Substitutions in a nanobody directed at a Psychrilyobacter DUF559 protein

The nanobody covers a surface of the Psychrilyobacter DUF559 domain-containing protein in which a β-strand is flanked by helices, with charged side chains bordering a hydrophobic patch. All structures and outcomes described here come from a structural model and are plausible predictions that no experiment has checked.

Target sequence: MEIINLKKAKLTKTKTKKNFTEEEKMIWNFIKDRKLYNVKFKKETEIGKYIFNFYSPEIEFGIEIDDSNHTKKYEKTREEYLDSIGVIGLRFTSSEIKNNLEETLNKIEAAVSGLKG

Starting nanobody: QVQLVESGGGPVEAGGSLRLSCAASGRTSSIHFMAWFRQAPGKEREFLSVLFKGGDSGSIADSVKGRFTMSRDPAKITVYLQMNGLKPEDTAVYYCAASSRKYLSNADGPESYGDWGQGTQVTVSS

Folding the sequences together gives this model.
């Protein structure tokens, strides 16, 4: 049962990737070392059923980079689940980051600024 | 249920400025995101900006950066879109939108927002 493993899943190692994409590095360079409003982010963090590329426990905010084509039903189910556990977050595709970096960073900054207060 | 009412639209000459307002009422404590979109005739709704709960200023889309800014009145659930250097291509119906969701998989997408205003027309003449 998923409930029995929730605590264990949160304690699992956060490193699941050997190589980060250039787009992931671009986002990390913006948020690492508390550079954005003194907020600490962690890489590859499991929250509930999902893994976020970057996550800040301090403000309960996650950033996901996902290029998969998902059905509208899958997306709705995912959003409802994350909403139900109180996780605030944004998802971007690699193309959005690569081609619209400034806009992507502005959205992240706006979210962190609002959440930090 | 949240009600959104836009105001401040109208005719304006190219190079001019307008300030749009969106007043929210109803269950406003459930709002986590507020956004501005616009829709020119025959086009899809275009994302302009999103403001997150607790923030005083919003992000802005690259297409209008440097000319448009989004802000809010901290004392009210009212958000603004300040539009400067207006061009004929800015002619559109401008919409305020709100979402009660905490997670948005596509903040630029209209489907992420459950509450919409009726829109306010902005017409920029050359």

Residues are numbered sequentially along each chain, without an antibody numbering scheme. Each round modifies the best design so far, called the reference, and is compared with it. Substitutions are always in the nanobody.

1. Lys102 in CDR3 is changed to Gly. The lysine rests against target Asp83, Gly86 and Ile88, while its backbone hydrogen-bonds to Asp83 and to the backbone of Gly89. The variant is expected to be a stronger binder and becomes the reference. Gly102 gives up the packing but retains the hydrogen bonds, and the backbone of nanobody Ser105 now bonds to target Arg91. The main chain seems to be what matters here, and glycine may let the loop settle more easily along the target strand.

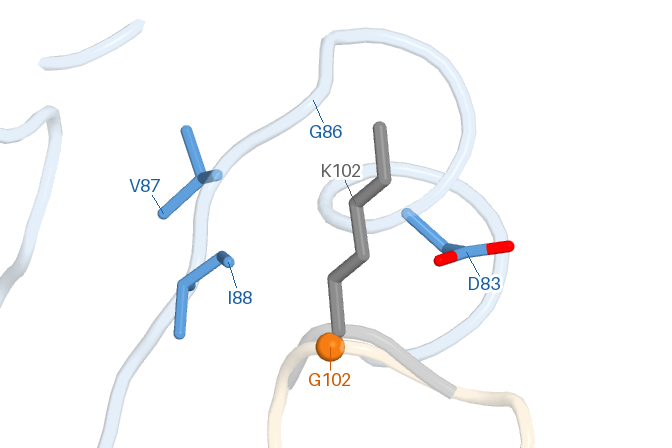
Lys102 to Gly beside target Asp83, Gly86, Val87 and Ile88, with the old side chain in gray, the new residue in orange and the target in blue. Throughout, dashed lines are the polar contacts of just the one model drawn; the text follows the consensus of the predictions, so the two can differ.

2. Gly102 to Leu is combined with Gly109 to Pro, both in CDR3. Gly102 makes the backbone bonds to target Asp83 and Gly89, whereas Gly109 has no persistent contact. A much weaker binder is expected, and the model finds no reliable placement for it. A branched side chain at 102 or a rigid proline at 109 could each distort the loop, and their effects cannot be separated.

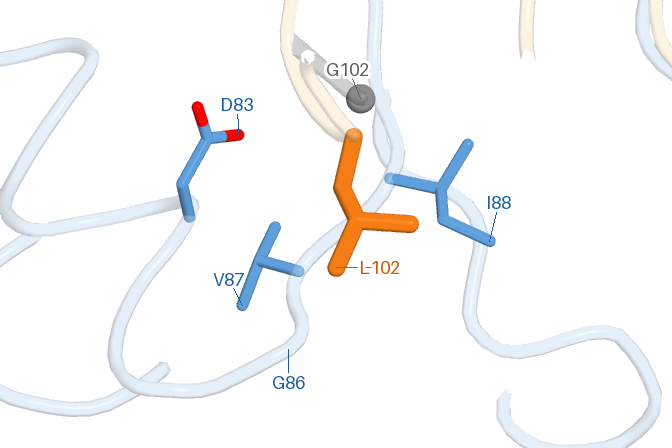
Gly102 to Leu, with target Asp83, Gly86, Val87 and Ile88.

3. CDR3 receives Arg101 to Asn and Ser105 to Leu. In the reference, Arg101 only grazes target Glu79, Glu80 and Asp83, while Ser105 hydrogen-bonds to Glu79 and, through its backbone, to Arg91. This pair is expected to give a weaker binder and is dropped. Asn101 bonds to and packs against Glu79, and Leu105 leans on target Glu75. However, the backbone bonds from nanobody Gly102 to target Gly89 and from nanobody Leu104 to target Arg91 disappear, as does the contact of nanobody Ala107 with target Lys107. The new contacts probably cannot make up for the loosened strand pairing.

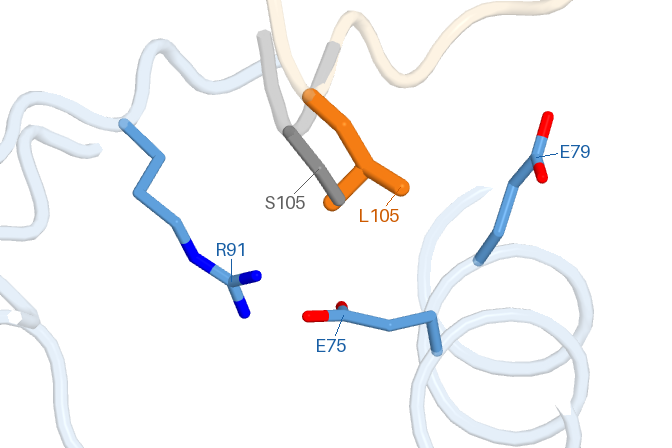
Ser105 to Leu, with target Glu75, Glu79 and Arg91.

4. Phe52 to Tyr in CDR2 accompanies Arg101 to Leu in CDR3. The phenylalanine lies on target Leu90, Ala110 and Ala111, and the arginine brushes Glu79, Glu80 and Asp83. The resulting design is expected to be a much stronger binder, and both substitutions are carried forward. Tyr52 lies instead against target Ile88, Gly114 and Leu115, and Leu101 packs on the acidic residues that arginine hardly reached. Nanobody Phe33 now meets target Leu90, while Tyr103 and Ser105 add packing on target Arg91 and Glu79, respectively. Fuller coverage of the hydrophobic patch is a plausible explanation, although neither substitution can be credited alone.

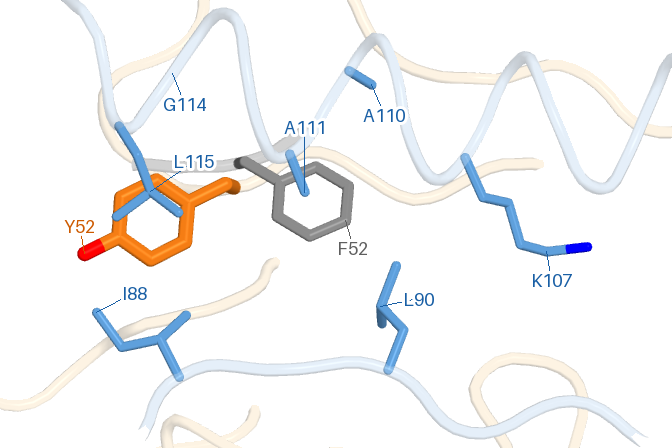
Phe52 to Tyr, with target Ile88, Leu90, Ala110, Ala111, Gly114 and Leu115.

5. Ser57 to Asp and Ser59 to Tyr are made together in CDR2. Ser57 lightly contacts target Ala110, and Ser59 sits against Asn106 and Lys107. The variant is expected to be a far weaker binder, with no dependable pose, and is set aside. Both serines face a target helix, where there may be too little room for an aromatic ring or too little water for a carboxylate.

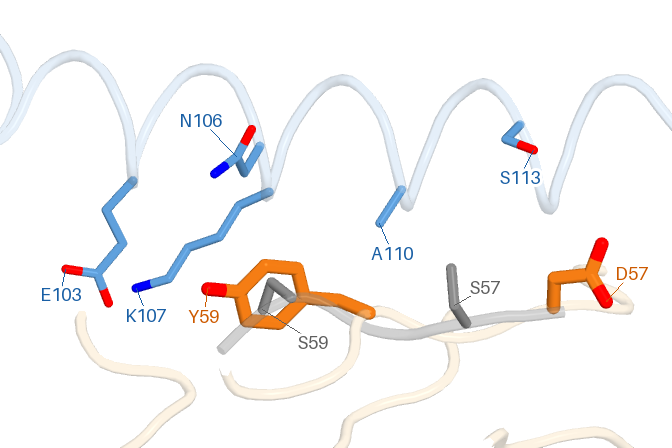
Ser57 to Asp and Ser59 to Tyr, with target Glu103, Asn106, Lys107, Ala110 and Ser113.

6. Gly55 to Asn in CDR2 is paired with Tyr103 to Thr in CDR3. Gly55 just reaches target Gly114. Tyr103 packs against target Phe52, Glu79, Leu82, Gly89 and Arg91 and hydrogen-bonds to Glu64. The expectation is a much weaker binder, whose position on the target is uncertain. Threonine may be too short to fill the space that tyrosine leaves, and asparagine may also disturb CDR2.

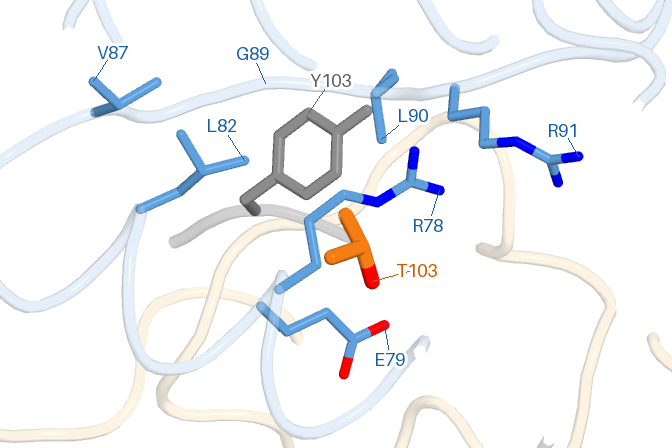
Tyr103 to Thr, superimposed on the reference pose, with target Arg78, Glu79, Leu82, Gly89 and Arg91.

7. Ala107, a CDR3 residue that rests on target Lys107, becomes Pro. This design is expected to be a weaker binder, so alanine stays. Proline keeps the Lys107 contact and also reaches target Leu90, but packing is lost between nanobody Ser105 and target Arg91 and between framework Lys65 and target Glu102. The ring may constrain the loop enough to shift the nanobody, at a cost greater than the local gain.

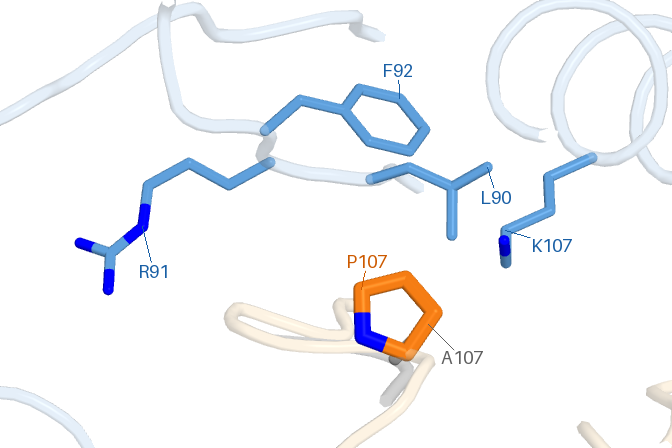
Ala107 to Pro, with target Leu90, Arg91, Phe92 and Lys107.

8. Gly102 to Leu is now combined with Gly109 to Ala. As before, the backbone of Gly102 bonds to target Asp83 and Gly89, and Gly109 makes no lasting contact. The variant is expected to be a much weaker binder and cannot be placed with confidence. Since alanine is a milder change than proline, suspicion falls on the leucine shared with round 2. Both variants also remove Gly109, however, so the loop may need glycine there.

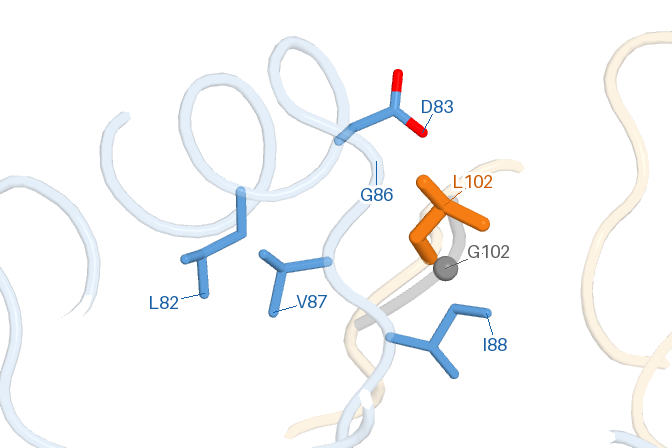
Gly102 to Leu, with target Leu82, Asp83, Gly86, Val87 and Ile88.

9. Adjacent CDR3 residues are replaced, Gly102 with Arg and Tyr103 with Pro. The glycine pairs with the target strand at Gly89, and the tyrosine lies among target Phe52, Glu79, Leu82, Gly89 and Arg91. A far weaker binder is expected, and no convincing complex emerges. Proline removes both the aromatic ring and a backbone NH, which could upset the pairing on either side. Arginine may contribute, although the similarly long lysine was accommodated in the starting design.

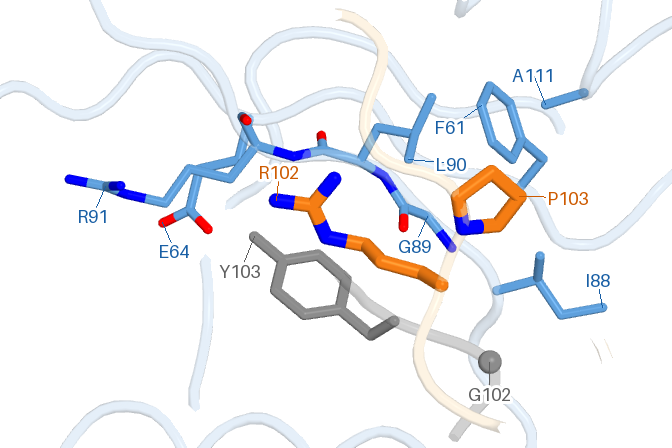
Gly102 to Arg and Tyr103 to Pro, superimposed on the reference pose, with target Glu64, Ile88, Gly89, Leu90 and Arg91.

10. Ser105 in CDR3 is changed to Asp. The serine hydrogen-bonds to target Glu75 and Glu79, packs on Glu79 and Arg91, and bonds to both of those through its backbone. This single substitution is expected to produce a much weaker binder, for which the model settles on no trustworthy pose. Aspartate probably places a negative charge beside the glutamates while removing a hydroxyl donor, and the nearby arginine appears unable to compensate.

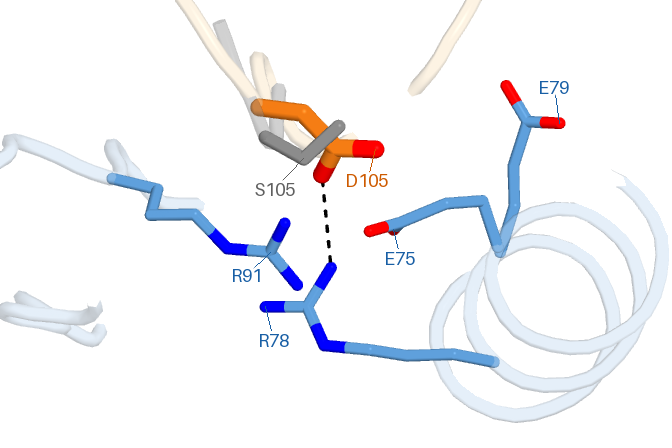
Ser105 to Asp, with target Glu75, Arg78, Glu79 and Arg91.

11. Leu101, which packs from CDR3 against target Glu79, Glu80 and Asp83, becomes His. The design is expected to be a stronger binder and replaces the reference. His101 both packs on Asp83 and hydrogen-bonds to it. Nanobody Phe33 gains contact with target Ile88, and Tyr103 with target Arg78, although Ser105 loses its packing and backbone bond to Glu79. Histidine likely suits this acidic helix because it combines close packing with a hydrogen-bond donor, which leucine lacks.

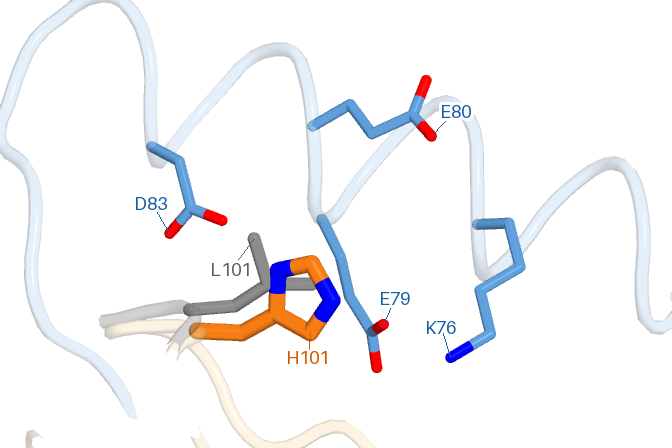
Leu101 to His, with target Lys76, Glu79, Glu80 and Asp83.

12. Gly55 in CDR2, in marginal contact with target Gly114, is changed to Ser. The variant is expected to be a weaker binder and is not kept. Ser55 forms a hydrogen bond to the backbone of target Ala110, but nanobody Phe33 no longer packs on target Ile88. Even a small side chain here may nudge the nanobody away from the hydrophobic patch.

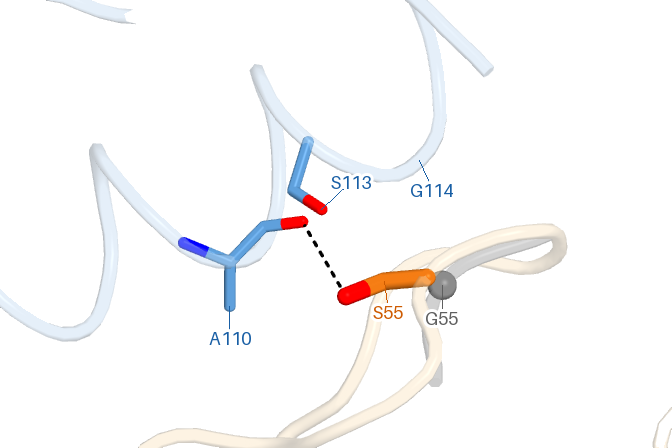
Gly55 to Ser, with target Ala110, Ser113 and Gly114.

13. CDR2 receives Gly55 to Arg and Ser59 to Thr. Gly55 skims target Gly114, and Ser59 rests on Asn106 and Lys107. Together these are expected to make a much weaker binder, without a well-defined pose. Given the result with serine at 55, arginine may well crowd the helix, but the added methyl group at 59 cannot be excluded as a cause.

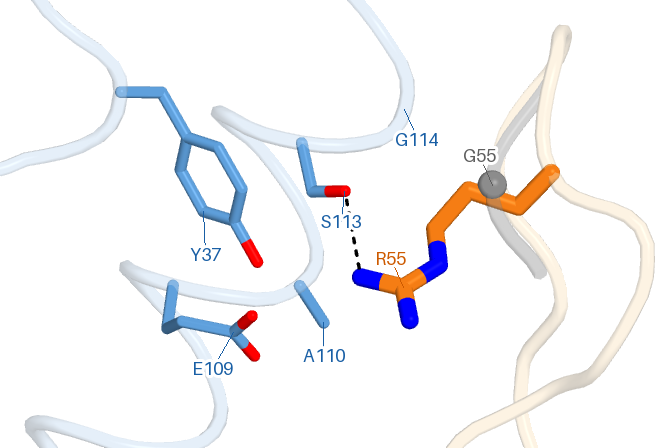
Gly55 to Arg, with target Tyr37, Glu109, Ala110, Ser113 and Gly114.

14. Ser57 to Phe in CDR2 is combined with Tyr103 to Leu in CDR3. Ser57 has slight contact with target Ala110. Tyr103 packs on target Phe52, Arg78, Leu82, Gly89 and Arg91 and hydrogen-bonds to Glu64 and Arg78. The variant is expected to be a far weaker binder, and its docking is unresolved. Leucine offers no side-chain hydrogen bond in a partly polar pocket, and phenylalanine may be too bulky beside the helix; either could be responsible.

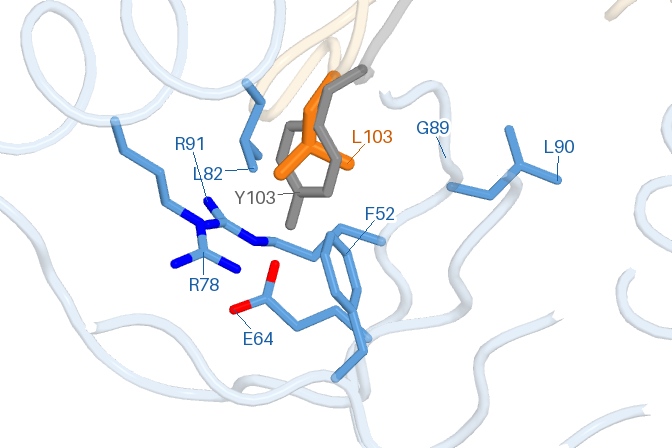
Tyr103 to Leu, with target Phe52, Glu64, Arg78, Leu82, Gly89 and Arg91.

15. Tyr103 to Gln and Asn106 to His are introduced in CDR3. Tyr103 fills the pocket just described, bonding to target Glu64 and Arg78, while Asn106 only brushes target Glu96. This design is expected to be a stronger binder and becomes the reference with both substitutions. Gln103 keeps a hydrogen bond to Arg78 and the packing on Leu82, and adds a bond to the backbone of target Val87. Nanobody Ser105 gains a hydrogen bond to target Arg91, while His106 has no stable contact. An aromatic ring is thus apparently dispensable at 103 if a long polar side chain takes its place, though His106 may contribute indirectly.

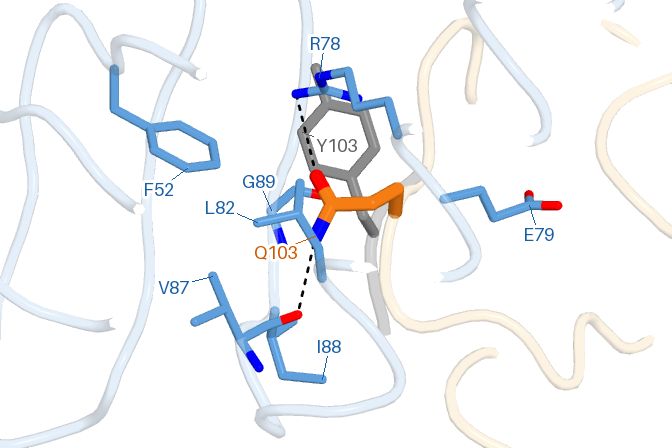
Tyr103 to Gln, with target Phe52, Arg78, Leu82, Val87 and Gly89.

16. Tyr52 to Arg and Gly54 to Asn are made in CDR2. The tyrosine covers target Ile88, Gly114 and Leu115, and the glycine lies at the edge of Gly114. A much weaker binder is expected, with no credible pose, and the reference stands. Arginine would bring a charge onto a nonpolar surface, and asparagine may crowd the helix or strain the loop.

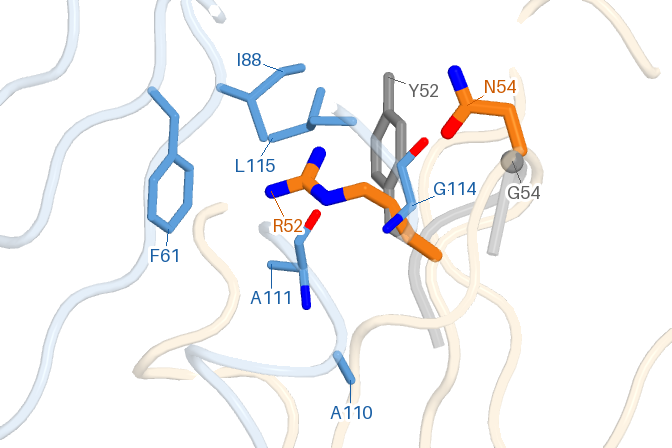
Tyr52 to Arg and Gly54 to Asn, superimposed on the reference pose, with target Ile88, Ala110, Ala111, Gly114 and Leu115.

The best design overall is that of round 15, which differs from the start by Phe52 to Tyr, Arg101 to His, Lys102 to Gly, Tyr103 to Gln and Asn106 to His. It is expected to be a much stronger binder than the starting nanobody, and its interface is modelled with confidence.

Final nanobody: QVQLVESGGGPVEAGGSLRLSCAASGRTSSIHFMAWFRQAPGKEREFLSVLYKGGDSGSIADSVKGRFTMSRDPAKITVYLQMNGLKPEDTAVYYCAASSHGQLSHADGPESYGDWGQGTQVTVSS

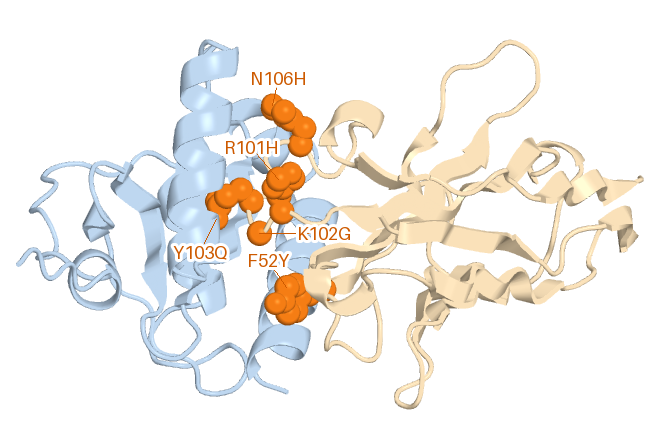
The final complex, with the target in pale blue, the nanobody in pale orange and the side chains that differ from the start as orange spheres.

The predictions favor a CDR3 that pairs with the target strand, through the backbones of Gly102 and Leu104 to target Gly89 and Arg91. Around this pairing, they favor glycine at 102, histidine at 101 for target Asp83, a long polar residue such as glutamine at 103 for target Arg78 and Val87, and a small neutral serine at 105. The target's hydrophobic patch of Ile88, Leu90 and Leu115 is best covered by aromatic residues, here nanobody Tyr52 and Phe33, with His32 alongside. Salt bridges from nanobody Lys65 to target Glu102 and from nanobody Asp108 to target Lys107 are present in both the starting and final designs.

Single substitutions argue against a negative charge at nanobody position 105, proline at 107 and even a serine at 55. Paired substitutions suggest, less firmly, keeping 54, 57 and 59 small and avoiding arginine at 52, leucine at 102, and threonine, leucine or proline at 103. In these predictions, a new local contact does not pay when it loosens the strand pairing or the hydrophobic packing nearby.